The target is the crossover junction endodeoxyribonuclease RusA from Sphingomonadales: MTLTFLTLPISTNQLYRVFQNRSILSARGRSNKDAIAWEARAQHRGKPLAGPLAVEISLFWPDRRKHDIDNLKALLDACTGILWDDDGQIADLHTMKEYDKANPRVEMRVWELS

The starting design is a minibinder of 82 residues: QEEEEEDEYNYRTYKIYVRIILNLVELYKEEKASSSNSDESKDEKRSLKRVIKRFIKKLQKRYPLTKKTKKLLKKVKKILKQ

The two are predicted to dock like this:
């Protein structure tokens, strides 16, 4: 299955904020994950895939700033319950990042390993 | 060279924005047709409506819209008001 997301995942630093000595999901983090989740639901209407999965992710960033790979956490979390039940099903993960000012996006391929 | 690649990607991205908006609108219609009045259903509809509006705003900001697309977005905005 192939998906395209127009919403890029934000970094772990932006995903959470401190409130009363706790780490909670920031407003920006919630908005980011909600948008990604709806994009996934719009592209996969069926049940989450079962069994071991391979996932290939290409991140196309609108700037050349350093983008840490931990941005994947927001993306994978947002897809949980939609593309897979548990990201522990991902037995093979390949990721790359590119610069693309004109077309910032995430491209994702997901397939069963059985 | 670089400019031609940007034009090709801009056209592809425009089509993807329109496709995503249409798919999200179909989900919104389905959620509305379910006739659920639960707090969770109301929250889901509100979240989805917000996301659709955001993508429409991004599409309008990045691209000059075709007549066909302007007509489509007018229909979408009417659906979201209901």
């Amino acid at each position: 299955m192939t998906l395209t997301f127009l919403t890029l995942p934000i970094s772990t630093n932006q995903l959470y904020r401190v409130f009363q000595n706790r780490s909670i999901l920031s407003a920006r983090g919630r908005s980011n994950k909600d948008a990604i989740a709806w994009e996934a639901r719009a592209q996969h209407r069926g049940k989450p895939l079962a069994g071991p999965l391979a996932v290939e992710i290409s991140l196309f960033w609108p700037d050349r700033r350093k983008h840490d790979i931990d941005n994947l956490k927001a993306l994978l979390d947002a897809c949980t319950g939609i593309l897979w039940d548990d990201d522990g099903q991902i037995a093979d993960l390949h990721t790359m990042k590119e610069y693309d000012k004109a077309n910032p996006r995430v491209e994702m391929r997901v397939w069963e390993l059985s | 060279q670089e400019e031609e690649e940007e034009d090709e990607y801009n056209y592809r991205t425009y089509k993807i924005y329109v496709r995503i908006i249409l798919n999200l609108v179909e989900l919104y219609k389905e959620e509305k047709a379910s006739s659920s009045n639960s707090d969770e259903s109301k929250d889901e509809k509100r979240s989805l409506k917000r996301v659709i509006k955001r993508f429409i705003k991004k599409l309008q900001k990045r691209y000059p819209l075709t007549k066909k697309t302007k007509k489509l977005l007018k229909k979408v905005k009417k659906i979201l008001k209901q």

The site has two parts. A target helix presents W38, with the small side chains of S31, A35 and A42 and the charges of E39 and R41 around it, and R45 follows in a loop. Beside this lies a patch of strands and loops that includes target T4, L6 and the stretch from D100 to E107.

The binder meets the site with two helices. On helix 1, Y9 and T13 reach target N103, I16 and Y17 lie against target L6, L24 and L27 cover target W38 and A42, and E30 forms a salt bridge with target R45. On helix 2, S47, L48 and V51 also touch target W38, while R62 hydrogen bonds to the backbone of target A102.

All structures and outcomes here are computed, and none has been checked by experiment. Each step edits the best design so far, called the parent, and is compared with it.

Step 1, Y17K/L48V, is predicted to strengthen binding. On helix 1, K17 keeps the tyrosine's contact with target L6 and adds a hydrogen bond to target N103. Lysine can do both because its amine sits at the end of a long hydrocarbon stem. On helix 2, the smaller V48 still touches target W38. Binder Y9 also gains hydrogen bonds to target D100 and R105, while some packing by binder I16, I20 and V51 is lost. The new polar contacts may explain the gain, though this step cannot separate the edits. Both are carried forward.

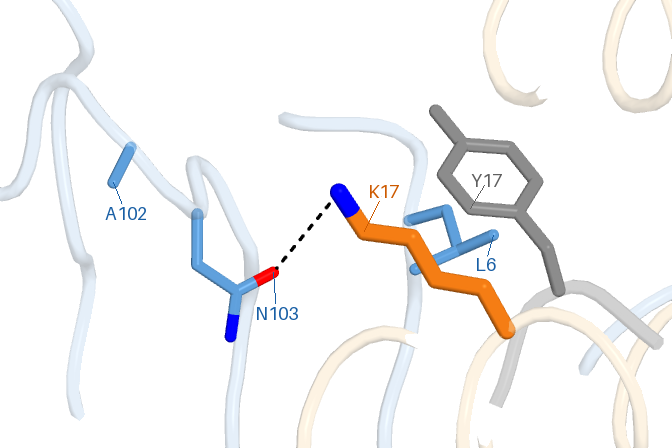
Y17K is shown with the old side chain in gray, the new one in orange and target L6, A102 and N103 in blue. These views use one predicted model apiece and draw its polar contacts as dashes; a bond that most other predictions lack is treated as absent in the text.

In step 2, L27I/R54Q, the modelled interaction gets much weaker. Binder L27 spans target W38, R41, A42 and R45, whereas isoleucine, which branches closer to the backbone, reaches only W38 and R41. On helix 2, R54 only grazes target S31 and A35, and glutamine makes no lasting contact. Poorer coverage of the target helix is a plausible cause, but either edit could contribute.

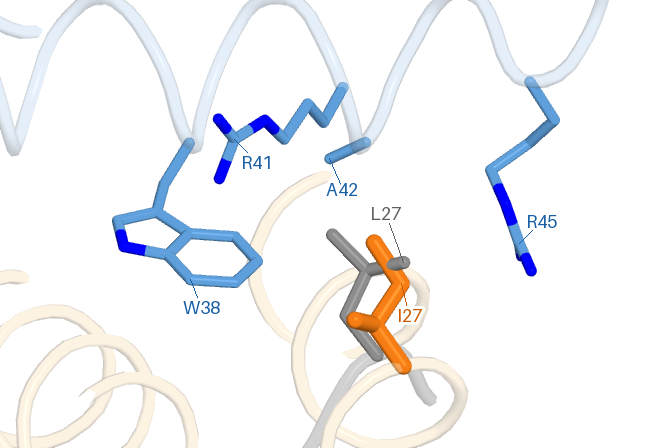
L27I is shown beside target W38, R41, A42 and R45.

Step 3 makes N23H/L27F, and the design is predicted to bind far worse. In the parent, N23 brushes target A42, one helical turn from where L27 fits against the same residue. The edited binder cannot be placed reliably, so its new contacts are unknown. Two rings may be too bulky where the helices approach so closely.

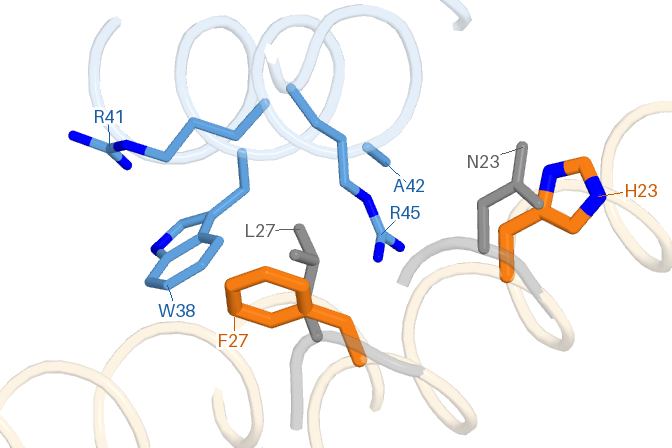
L27F and N23H are shown with target W38, R41, A42 and R45.

Step 4, E44I/Y63I, underperforms badly in silico. Isoleucine at binder position 44, on helix 2, rests on target W38 as the glutamate does. In a binder loop, I63 loses the faint contact that Y63 has with target A102. These small changes do not explain so large a drop, though removing a charge near target R41 or a ring from the loop might matter.

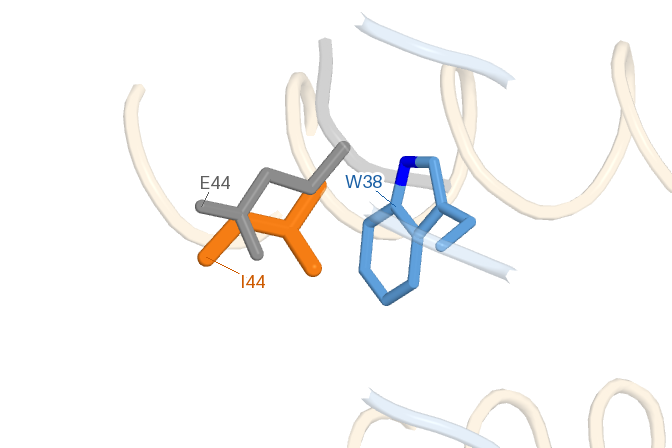
E44I is shown next to target W38.

The single edit of step 5, I20E, is expected to hurt greatly. Binder I20, on helix 1, lies against target T4 and L6. Glutamate keeps the L6 contact but brings its negative charge close to target E39, and binder R62 also stops packing against target A102. Repulsion between the carboxylates is the likely problem: a position with uncharged packing partners can still be within range of a charge.

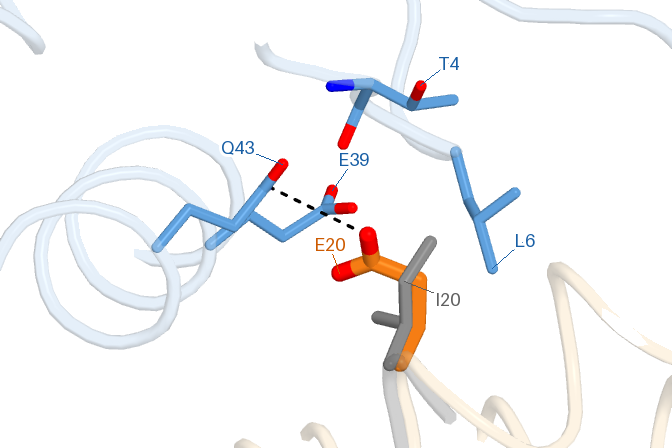
I20E is shown among target T4, L6, E39 and Q43.

Step 6, Y63F, is predicted to weaken binding. The edit removes only the hydroxyl from this binder loop residue, and the glancing contact with target A102 goes with it. The hydroxyl therefore seems useful, although so light a contact says little about why.

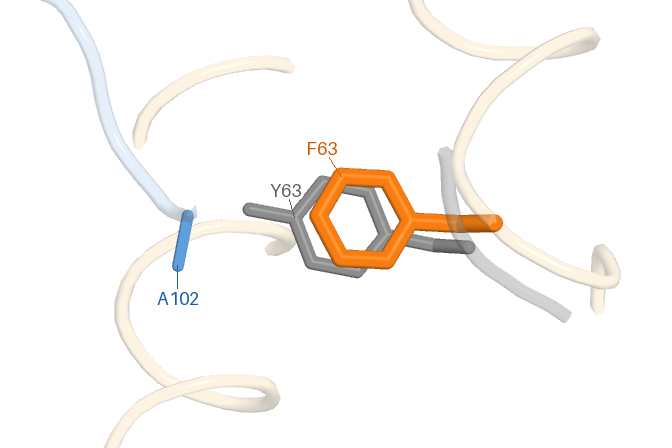
Y63F is shown near target A102.

With V48F in step 7, predicted binding falls sharply. Binder V48 sits directly against target W38, and with phenylalanine there the complex has no dependable arrangement. An aromatic ring can be a good partner for tryptophan, but only if there is room. Both leucine and valine fit at this position, which suggests that the larger, rigid ring exceeds the space.

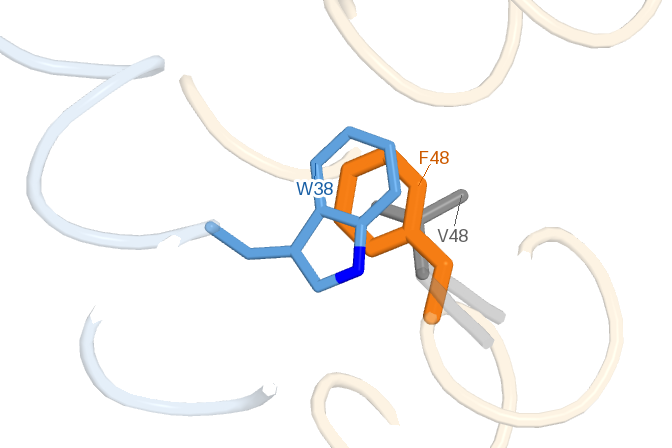
V48F is shown with target W38.

Step 8 introduces S47Y/R54Y, and the modelled interaction again gets far weaker. On helix 2, the parent's S47 hydrogen bonds to target W38, and R54 skims target S31 and A35. The placement of the variant is too uncertain to read contacts from. Tyrosine carries its hydroxyl much farther out than serine, so it probably cannot preserve that bond and may crowd the target helix. The share due to R54Y is unknown.

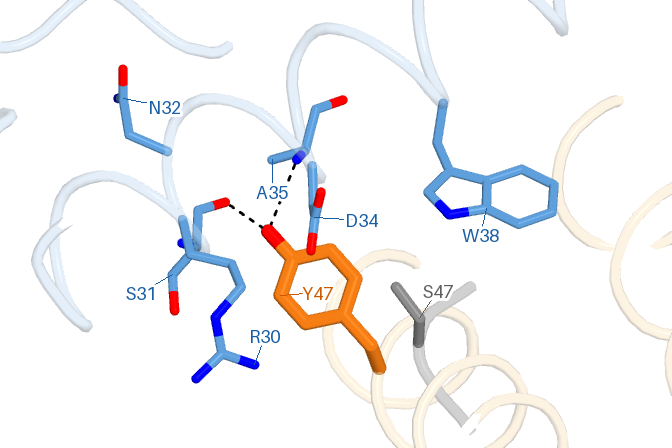
S47Y is shown with target S31, D34, A35, W38 and their neighbours.

Step 9, L27I/V48L, is predicted to bind much worse than the parent. This time I27 retains the leucine's partners, target W38, R41, A42 and R45, and L48 touches target W38 as valine does. The contacts do not account for the loss. Still, both designs containing L27I fare poorly, which hints that the exact shape of this side chain matters.

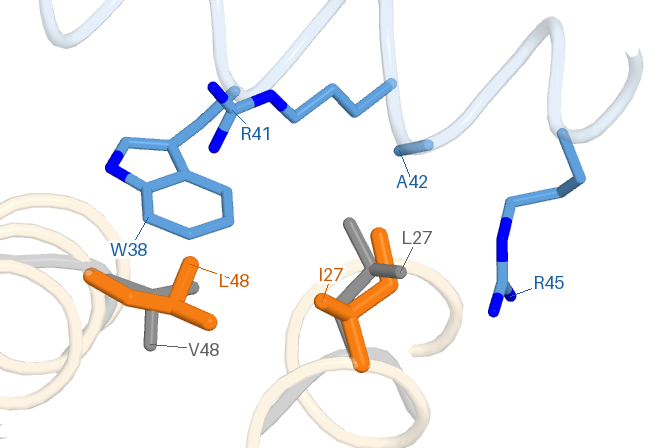
L27I and V48L are shown with target W38, R41, A42 and R45.

In step 10, T13Y outperforms the parent in silico. Threonine at this helix 1 position touches only target N103. Tyrosine keeps that contact, lies against target R105, and hydrogen bonds to both R105 and target E107. Binder Y63 gains a hydrogen bond to target N103 as well. The benefit probably comes from reach, since the ring offers arginine a flat surface and delivers a hydroxyl to the charged target strand. This design becomes the parent.

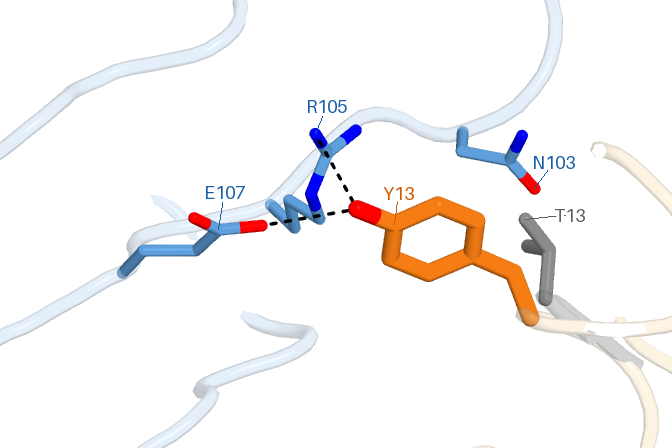
T13Y is shown beside target N103, R105 and E107.

Step 11, I20V/V51P, is expected to hurt severely. In the parent, I20 contacts target L6 and V51 contacts target A35; no trustworthy model of the edited complex emerges. Proline lacks the backbone NH that a helix needs for its hydrogen bonds, so distortion of helix 2 is a reasonable suspicion. The shorter side chain at position 20 is not tested separately.

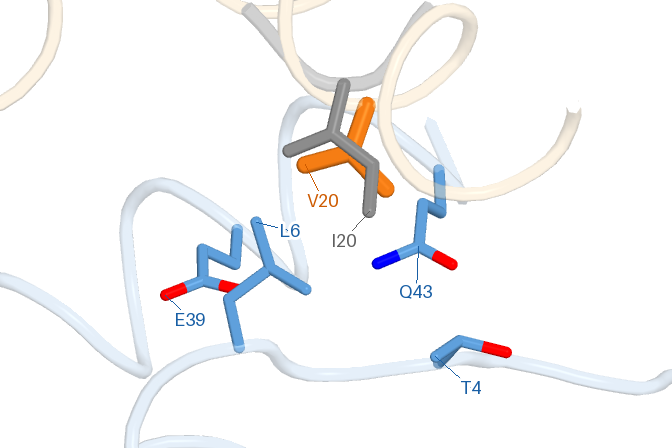
I20V is shown with target T4, L6, E39 and Q43.

For step 12, L27E/V51I, the prediction is far weaker binding. The edits replace the leucine that covers target W38, R41, A42 and R45 and enlarge the valine facing target A35, and the binder's position becomes uncertain. Glutamate might seem suited to the arginines, but it would also put a charge against tryptophan and alanine, where shedding water is costly. Crowding by I51 could add to the loss.

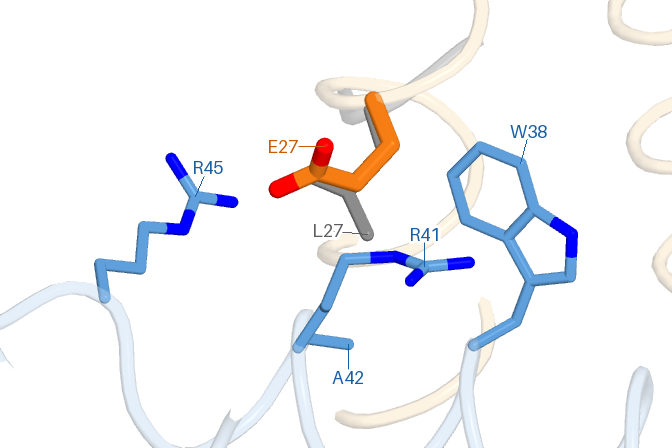
L27E is shown among target W38, R41, A42 and R45.

Step 13, E31M, leaves predicted binding about the same. Binder E31, on helix 1, has no stable contact with the target, while methionine reaches target W38. Binder I20 and L24 also pick up packing against target T4 and A42, respectively. Extra contact evidently need not improve a design, perhaps because the tryptophan is already well covered. The edit is not kept.

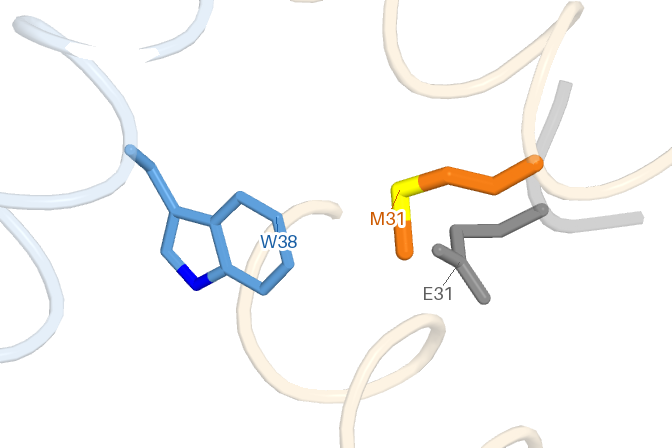
E31M is shown near target W38.

Step 14 combines Y13N/E30K and underperforms by a wide margin in silico. Binder N13 touches and hydrogen bonds to target N103 but falls short of R105 and E107, and binder Y63 loses its bond to N103. Farther along helix 1, K30 replaces the salt bridge to target R45 with a pair of neighbouring positive charges. Either change could be costly, and their effects cannot be told apart.

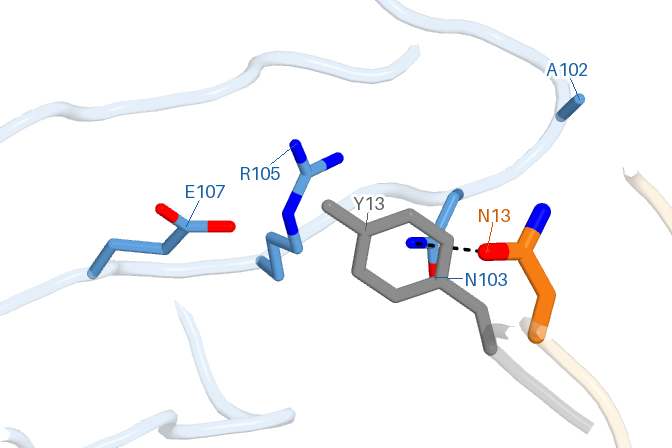
Y13N is shown with target A102, N103, R105 and E107.

In step 15, I20T/R62Q, the modelled interaction gets stronger. Binder T20 still rests against target L6. Threonine is branched like isoleucine but smaller and more polar, and unlike glutamate it brings no charge toward target E39. On helix 2, Q62 preserves the hydrogen bond to the backbone of target A102 while giving up the arginine's packing there. No new contact explains the gain, and neither edit can be credited alone. Both pass into the new parent.

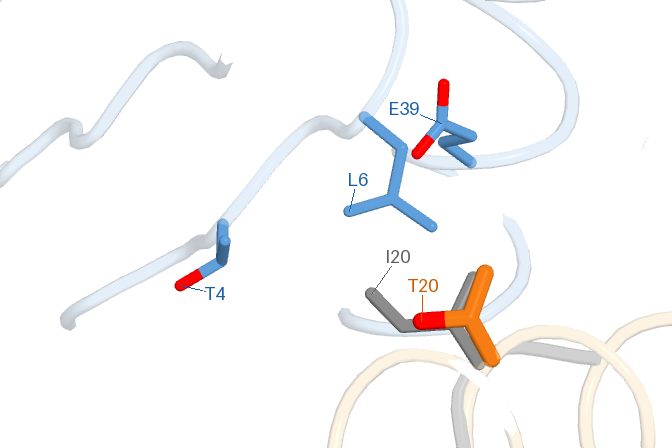
I20T is shown beside target T4, L6 and E39.

Step 16, V48L, makes little difference in silico. Both side chains lie against target W38, and the parent keeps valine. The result does help in reading earlier pairs. If the two residues are also interchangeable in those backgrounds, then Y17K probably drives the gain in step 1, and L27I the loss in step 9.

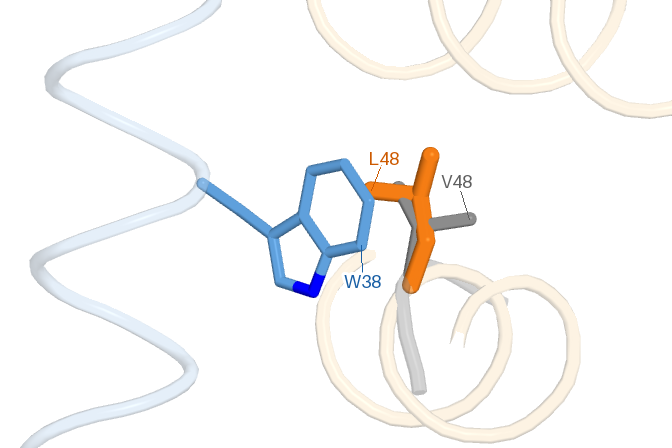
V48L is shown next to target W38.

After Y9K in step 17, predicted binding is essentially unchanged. Binder Y9, on helix 1, touches target D100 and hydrogen bonds to it. Lysine forms a salt bridge with D100 instead, but also comes close to the positive target R105. The attraction and repulsion may roughly cancel, and the parent retains tyrosine.

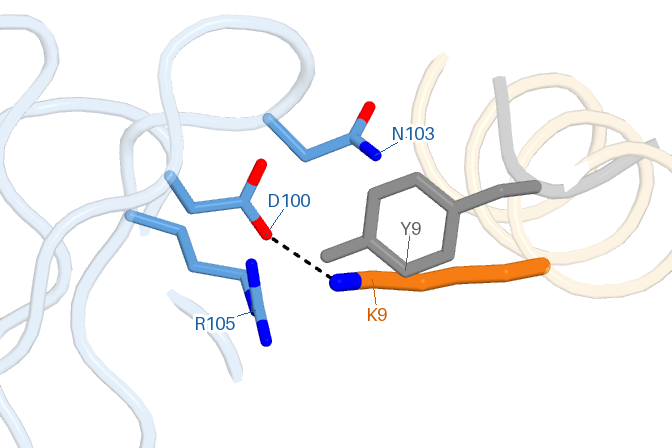
Y9K is shown with target D100, N103 and R105.

Step 18, L59V, is predicted to weaken binding greatly. Neither side chain at this helix 2 position has a persistent contact with the target, so the interface offers no explanation. Valine is shorter and less favorable in helices than leucine, and it may disturb the binder's own packing. The edit is discarded.

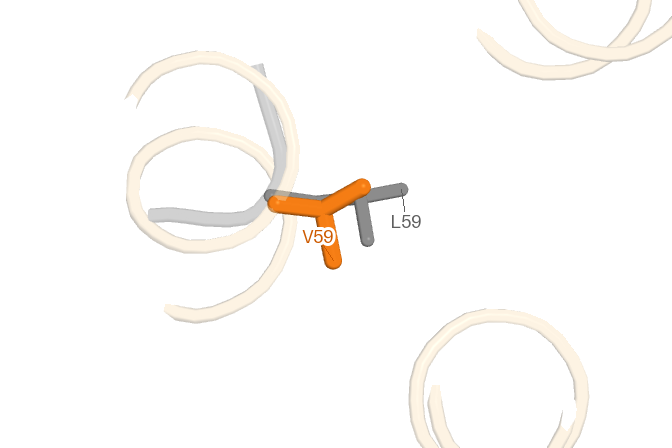
L59V is shown with no target residue close enough to be drawn.

The best design overall comes from step 15 and carries T13Y/Y17K/I20T/L48V/R62Q. It is predicted to bind far better than the start, and its interface is modelled with confidence. Its sequence is: QEEEEEDEYNYRYYKIKVRTILNLVELYKEEKASSSNSDESKDEKRSVKRVIKRFIKKLQKQYPLTKKTKKLLKKVKKILKQ

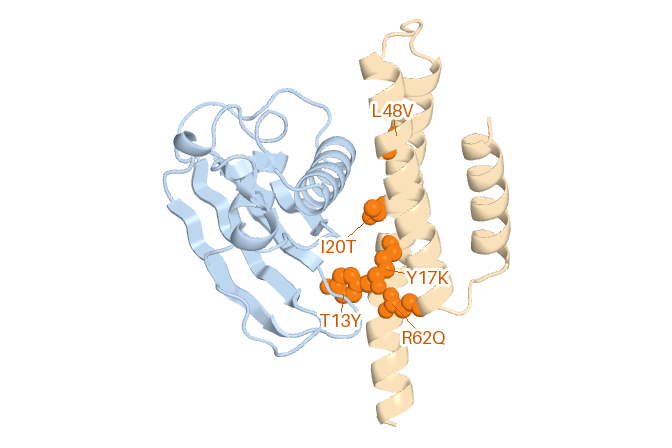
The whole final complex is shown with the target in pale blue, the binder in pale orange and the side chains that differ from the start as orange spheres.

On the target helix, the predictions favor a close fit of modestly sized side chains. Target W38 is enclosed by binder L24, L27, E44 and V48 and takes a hydrogen bond from the small binder S47. Leucine is preferred at position 27, although every replacement comes with a second edit, and either valine or leucine serves at 48. Binder V51 covers target A35, and binder F55 lies against target L6 and E39. Around this packing, binder E30 and E44 pair with target R45 and R41, respectively, and binder R54 hydrogen bonds to target S31.

On the strands and loops, the predictions favor long side chains with polar tips. These are tyrosine at binder position 13 for target R105 and E107, lysine at 17 for target L6 and N103, and tyrosine or lysine at 9 for target D100. The best design also has an uncharged threonine at 20 against target L6 and a glutamine at 62 bonded to the backbone of target A102.

The predictions argue against placing a negative charge near target E39 or a bulky ring at binder position 48. Less directly, the paired edits warn against a positive charge near target R45, rings at binder positions 27 and 47, and proline within helix 2. They also favor keeping binder L59 and Y63, which matter to the modelled interaction despite having little or no direct contact with the target.